Side-chain replacements in a minibinder against a bacterial DUF1499 protein

The target was a bacterial DUF1499 domain-containing protein: MKKVVLLSTLLIGLAGCSQGNQTMEDRTKKPCGDKPNCVSTQDTREQHNIAPFTLADGVSLSQIEAVILQQPRTKTAVKNDDYLRVEFTSKIMRFVDDLELKVEGNNLLVRSESRTGHSDFGVNRKRVDTLRAELTKAGLIE

The starting binder was: QTADEIAEEALDDMDVEEIAKLLEELGMTPEQFARYVKKKFFQNPNYDGPFGRRIDALAAAIAAQ

Computed backbone of the complex, before any changes:
Amino acid sequence: MKKVVLLSTLLIGLAGCSQGNQTMEDRTKKPCGDKPNCVSTQDTREQHNIAPFTLADGVSLSQIEAVILQQPRTKTAVKNDDYLRVEFTSKIMRFVDDLELKVEGNNLLVRSESRTGHSDFGVNRKRVDTLRAELTKAGLIE
Amino acid sequence: QTADEIAEEALDDMDVEEIAKLLEELGMTPEQFARYVKKKFFQNPNYDGPFGRRIDALAAAIAAQ
């Protein structure tokens, strides 16, 4: 009986639930790759850089998530105390982009990257611009 | 409106009639548009995979406007 229980426990632990979309660890502190399909608050290269986000006092990731999910074809993939990843799926072609957010003090680290293709036609930057406008309107960022 | 902005709209929310109007104003043919999108998205203006064929189908629909 112990052997079966230990195997089940080990499989749960080894399933490492973080490792399925599991190549999708928190990337908010990593620079973008070289493709013009990624923007980040933490990448200093002009073609990838986006301006900082400063959280208003007492703002939660759940409030931020609620704003993001108002956009079409969005799905939360990962959420924990300080990290959020939302998948955006295009209507016709069904391409998936990942929007990742990390709370660090009063800063919100933001990264948006396409899974497919070379050029994103500016879609990830437009997404972040939309997010900034909507969070500002909701009073969630300064 | 730039070719990249038109491509973003066409790939996301396919309003064929509006895209046709925008391309005409830009002076770009639907065929030129399909090659542009394939070149930028797949680094191959003649990309013939399933998504390439869908871009070609989109271009044909635009041309029929």

All structures and effects on binding described here were inferred by computation, not observed in an experiment.

1. The first mutant combined D4Y, L11D, F51N and R54Y, and was predicted to be damaging. In the starting binder, D4 and L11 lay against target F121, while L11, F51 and R54 gathered around target M93. The mutant could not be placed reliably. Burying a charge at position 11 was a plausible cost, though no replacement was isolated.

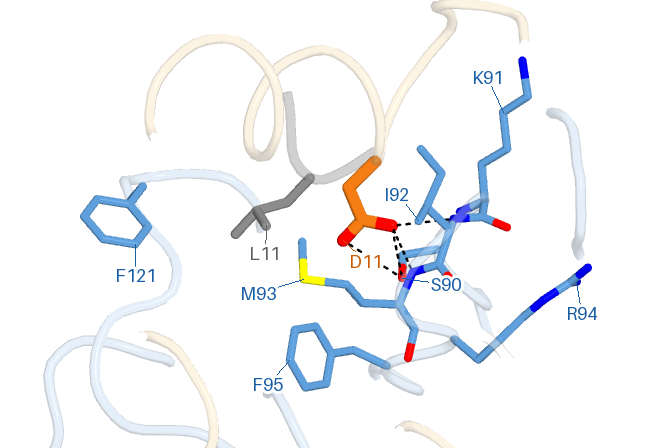
L11D near target M93, F95 and F121, with the old side chain gray, the new one orange and target residues blue. Throughout, dashed lines are the polar contacts of just the one model drawn; the text goes by what most predictions agree on, which may be fewer bonds.

2. Together, A7L, D13S, F41W and F51R were predicted to be severely damaging. Binder F41, in helix 3, had nestled among target F95, T116, G117 and F121, and D13 had paired with target K91. No dependable pose emerged, so crowding by tryptophan, or arginine's charge beside target M93 and F95, remained conjectures.

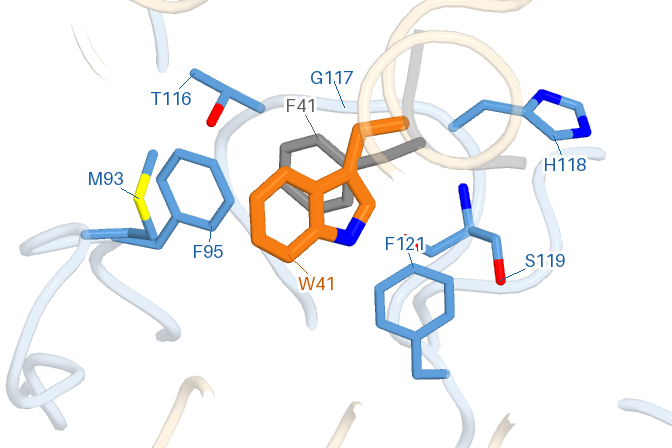
F41W among target F95, T116, G117 and F121.

3. For D4K, D12I, K40I and R54W, the prediction was again severely damaging. Binder D12 had formed a salt bridge with target R73, and R54 a hydrogen bond to the backbone of target I92. Losing these polar groups may have mattered, but the mutant's position was too uncertain to tell.

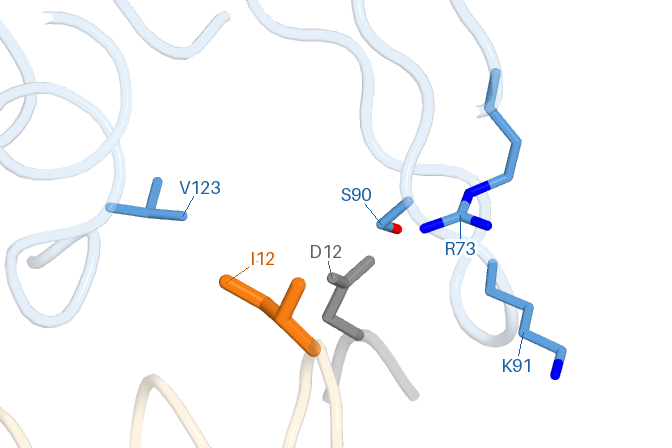
D12I, overlaid on the earlier design's pose, near target R73, K91 and V123.

4. A7I, E8K, L11I and D12N, all in helix 1, were predicted to be damaging. Packing on target F121 survived, and position 11 exchanged target M93 for F95. The salt bridges from binder E8 to target K126 and from D12 to target R73 disappeared, suggesting a poorer charge match, although the branched isoleucines could also have contributed.

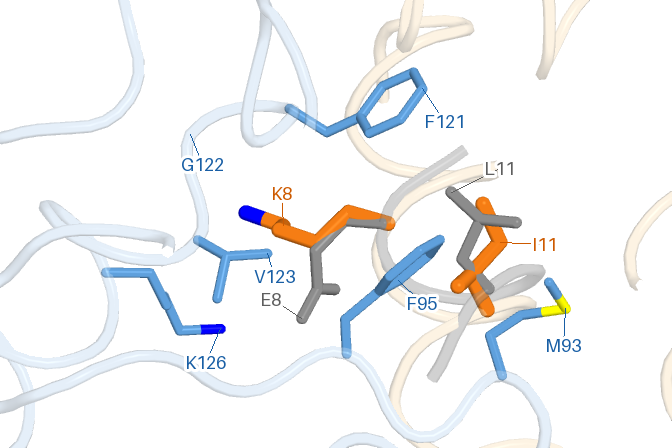
L11I and E8K beside target M93, F95, F121 and K126.

5. The mutant carrying D13H, K40N, F41L and Q43H was predicted to be strongly damaging. Binder K40, F41 and Q43 had lined the target loop from T116 to F121, with backbone hydrogen bonds to H118 and S119. With no trustworthy complex to inspect, the cause stayed unresolved.

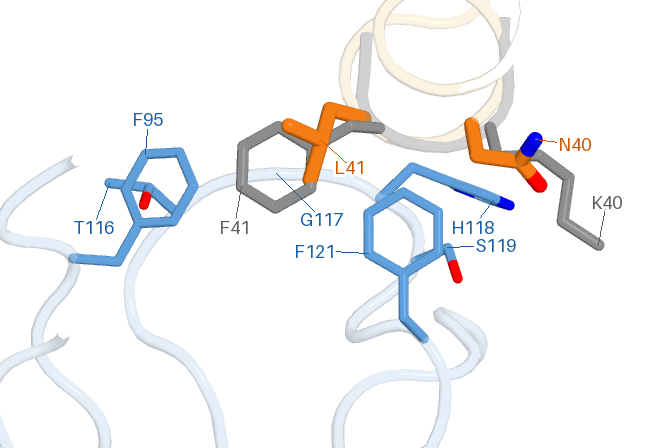
F41L and K40N near target F95, H118, S119 and F121.

6. E8G alone was predicted to be advantageous, and this mutant replaced the start as the incumbent, the best design so far. The glutamate had rested on target F121 and V123 and paired with K126, whereas glycine only grazed F121 and V123. Lost contacts did not explain the gain; perhaps removing the side chain let helix 1 settle more comfortably.

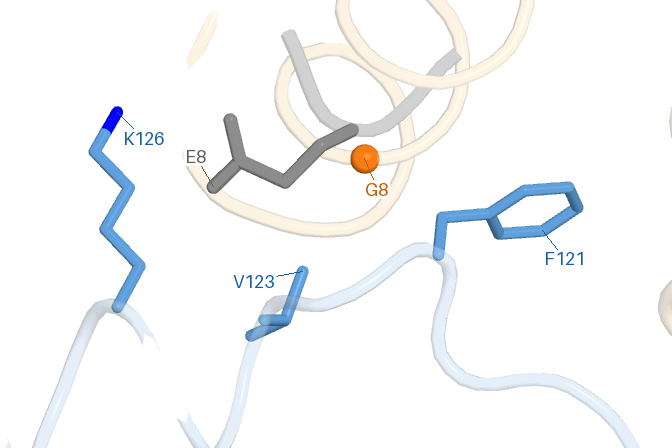
E8G facing target F121, V123 and K126.

7. Adding D12Q and Q43G to the new incumbent was predicted to be damaging. Q12 kept the backbone hydrogen bonds to target R73 and K91 and reached S90, but G43 gave up target H118. Elsewhere, binder Y36 met target F121 and binder L11 left target M93. The lost histidine contact, or a floppier binder loop, could have been responsible.

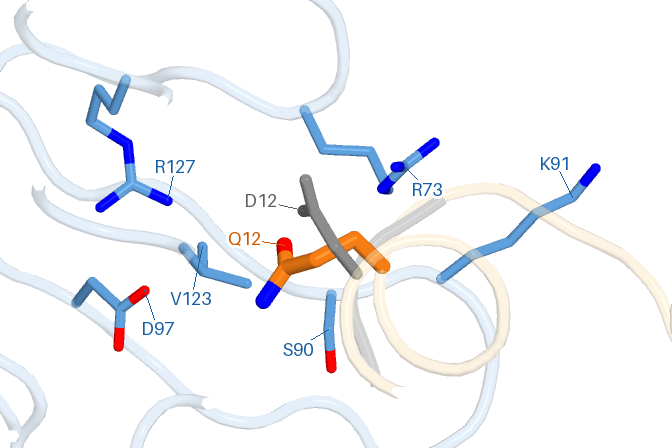
D12Q among target R73, S90, K91 and V123.

8. F41I with R54M also drew a damaging prediction. Isoleucine retained target F95 and F121 but lost T116 and G117, possibly because its short, branched side chain lacked reach. Binder M54 still lay on target M93, without arginine's hydrogen bond to that residue's backbone. Either loss might have outweighed the new packing of binder K40 on target S119.

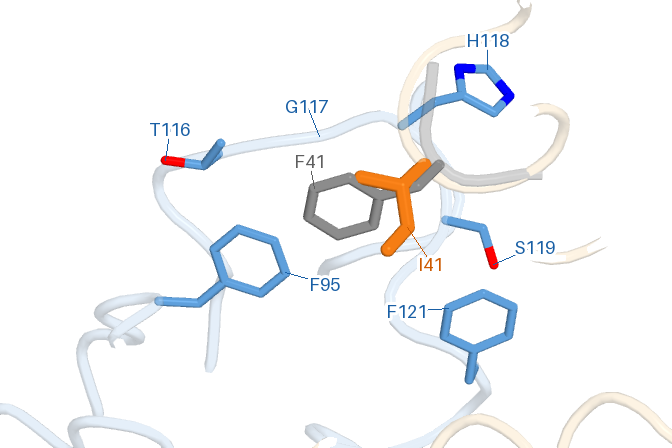
F41I beside target F95, T116, G117 and F121.

9. The pair D13L and K40R was predicted to be damaging. Binder R40 added packing and a hydrogen bond at target S119. However, the incumbent's D13 formed a salt bridge with target R73, and leucine merely brushed that area. The missing charge pair seemed the likelier cause, though neither replacement was tested alone.

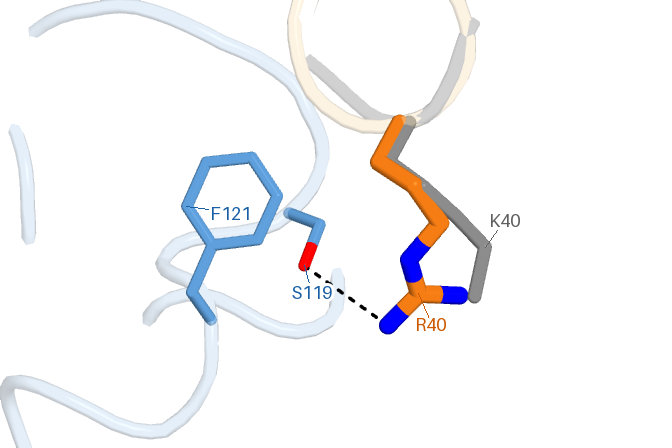
K40R next to target S119 and F121.

10. By itself, D12Q was predicted to be tolerated, with no appreciable change, and the incumbent stayed. Glutamine preserved the hydrogen bonds to target R73 and K91, which used the binder's backbone, and touched S90 as well as V123. This pointed to Q43G as the liability in mutant 7.

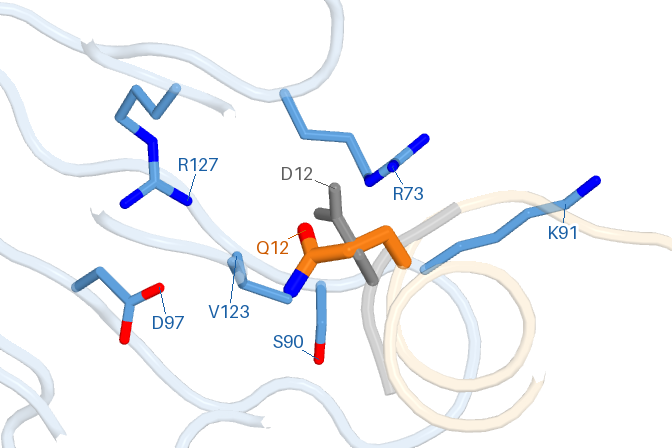
D12Q with target R73, S90, K91 and V123.

11. The single replacement Q43D was predicted to be severely damaging. In the binder loop after helix 3, glutamine had leaned on target H118, and aspartate made no lasting contact. As with glycine, the side chain was probably too short, and here the added charge may have raised the cost.

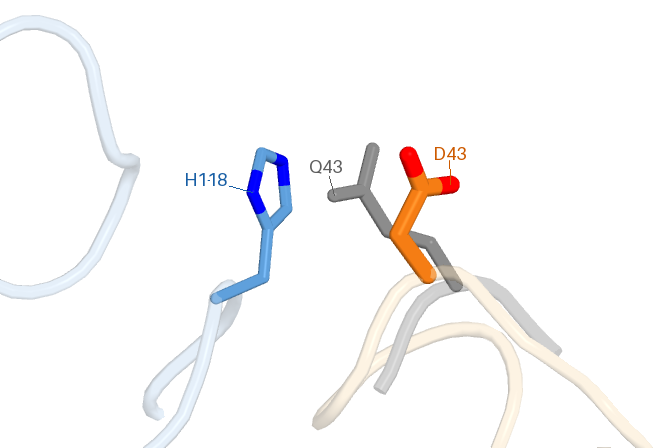
Q43D beside target H118.

12. F41E, also made alone, was predicted to be highly damaging. Phenylalanine had filled the space by target F95 and F121, and with glutamate no reliable pose remained. A carboxylate would presumably have had to shed water there without finding a compensating charge.

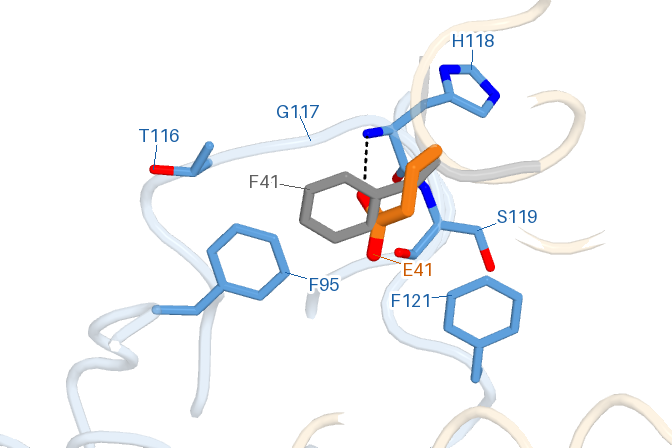
F41E among target F95, T116, G117 and F121.

13. Combining D12Q with F41M was predicted to be strongly advantageous, and both entered the incumbent. Methionine kept target F95, G117 and F121 and the backbone bond to H118, but not T116. Binder Y36, F42 and L58 gained target F121, T116 and M93, respectively, while binder L11 lost M93. Because D12Q alone had been neutral, F41M probably drove the gain, its flexible nonpolar chain perhaps letting neighbors approach.

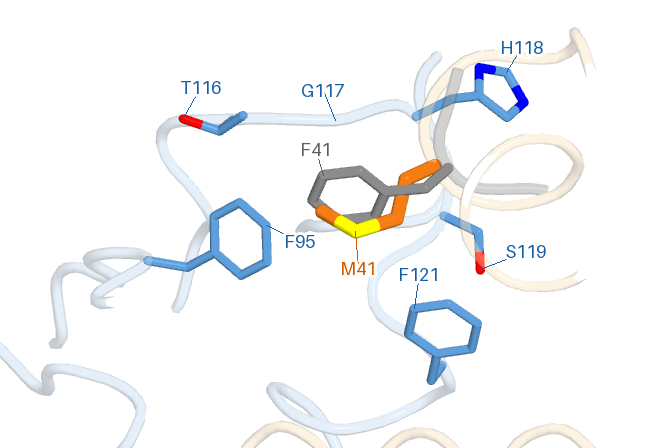
F41M near target F95, G117, H118 and F121.

14. A3L, D4T, N46E and F51N were jointly predicted to be advantageous, and all were carried forward. Binder positions 3 and 46 made no persistent target contact, T4 stayed on target F121, and N51 largely withdrew from target F95 and T116. Binder M41 picked up T116 as Y36 left F121. These shifts offered no clear explanation, but F51N, also present in mutant 1, was evidently acceptable here.

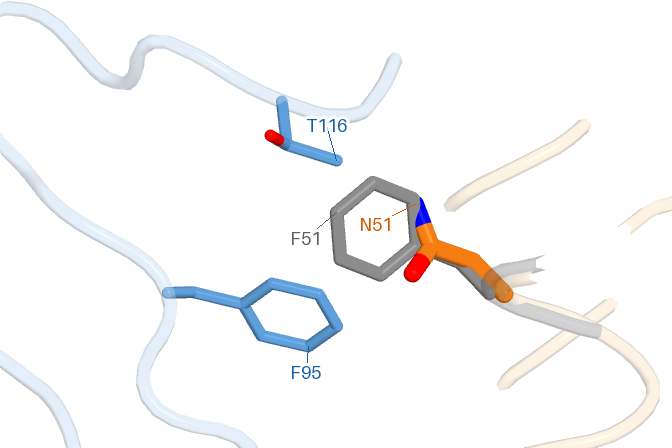
F51N beside target F95 and T116.

15. Q12S plus L58Q was predicted to be damaging. Serine kept the backbone hydrogen bonds but no longer reached target V123, while Q58, in helix 4, set a polar amide against target I92 and M93. Either could have weakened nonpolar packing, despite new contacts from binder I19 to target I92 and binder Y36 to target F121.

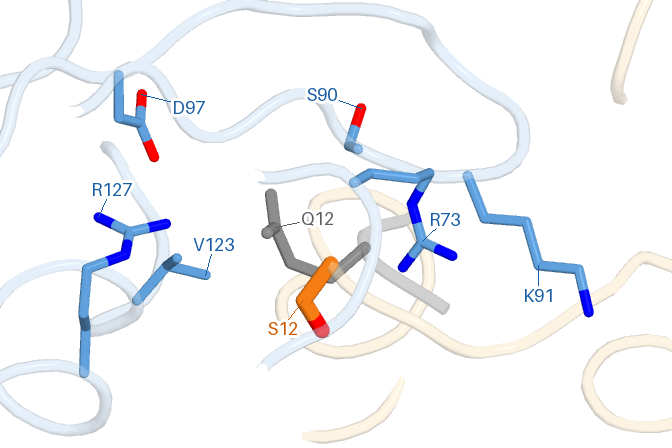
Q12S near target R73, K91 and V123.

16. The prediction for D15T was that it would be tolerated, without gain, so it was not kept. Both aspartate and threonine at this binder loop position only skimmed target K91 and I92, consistent with a peripheral site.

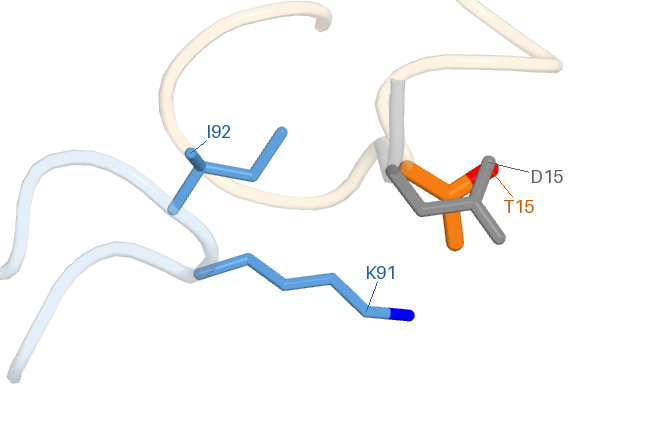
D15T alongside target K91 and I92.

17. M41V with F42D was predicted to be severely damaging. Binder M41 had spanned target F95, T116, G117 and F121, with F42 also covering T116. The mutant found no convincing placement. Shortening one side chain and charging its neighbor plausibly disrupted this patch.

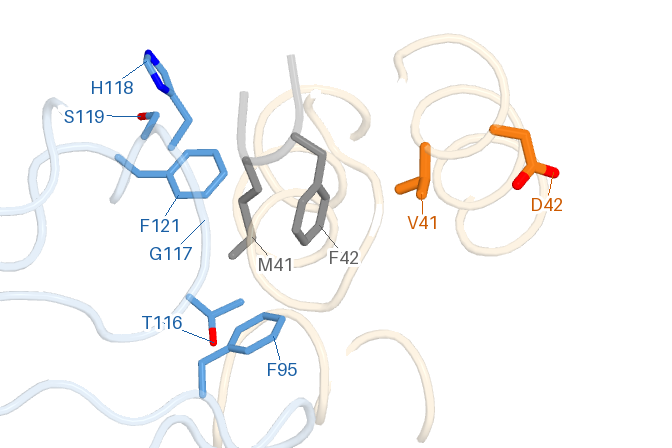
M41V and F42D, overlaid on the earlier design's pose, near target F95, T116 and F121.

18. K40Q was predicted to be tolerated, about level with the incumbent, which was retained. Glutamine stopped packing against target S119 but kept the backbone hydrogen bond to it and the contact with F121. Lysine's charge therefore appeared dispensable.

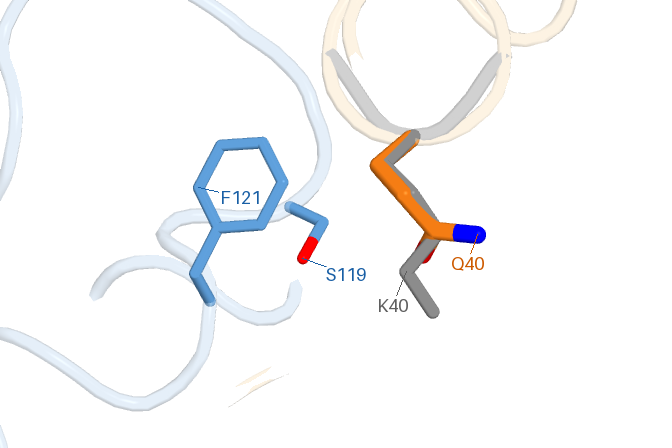
K40Q beside target S119 and F121.

The best design overall was mutant 14, carrying A3L, D4T, E8G, D12Q, F41M, N46E and F51N, a set predicted to be strongly advantageous over the start: QTLTEIAGEALQDMDVEEIAKLLEELGMTPEQFARYVKKKMFQNPEYDGPNGRRIDALAAAIAAQ

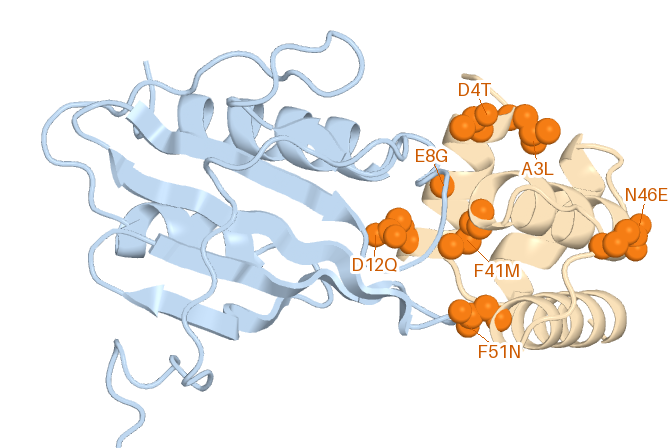
The final complex, with the target pale blue, the binder pale orange and side chains that differ from the start as orange spheres.

What, then, did this target want? The predictions favored a flexible nonpolar side chain at binder position 41, with methionine against target F95 and F121, and glutamine at 43 to reach target H118. They preferred glycine to glutamate at 8. In the best model, binder T4, A7 and L11 also covered target F121, F42 met target T116, and R54 and L58 lay along target I92 and M93. Acidic E9 and D13 paired with target K126 and R73, although none of these supporting residues was tested alone.

Binder positions 12 and 40 hydrogen-bonded through their backbones and accepted glutamine in place of a charged residue. The predictions argued most clearly against an acid at 41 or 43. More tentatively, from combined replacements, they disfavored glycine at 43, isoleucine or valine at 41, removing the acid at 13, and polar residues at 42 or 58.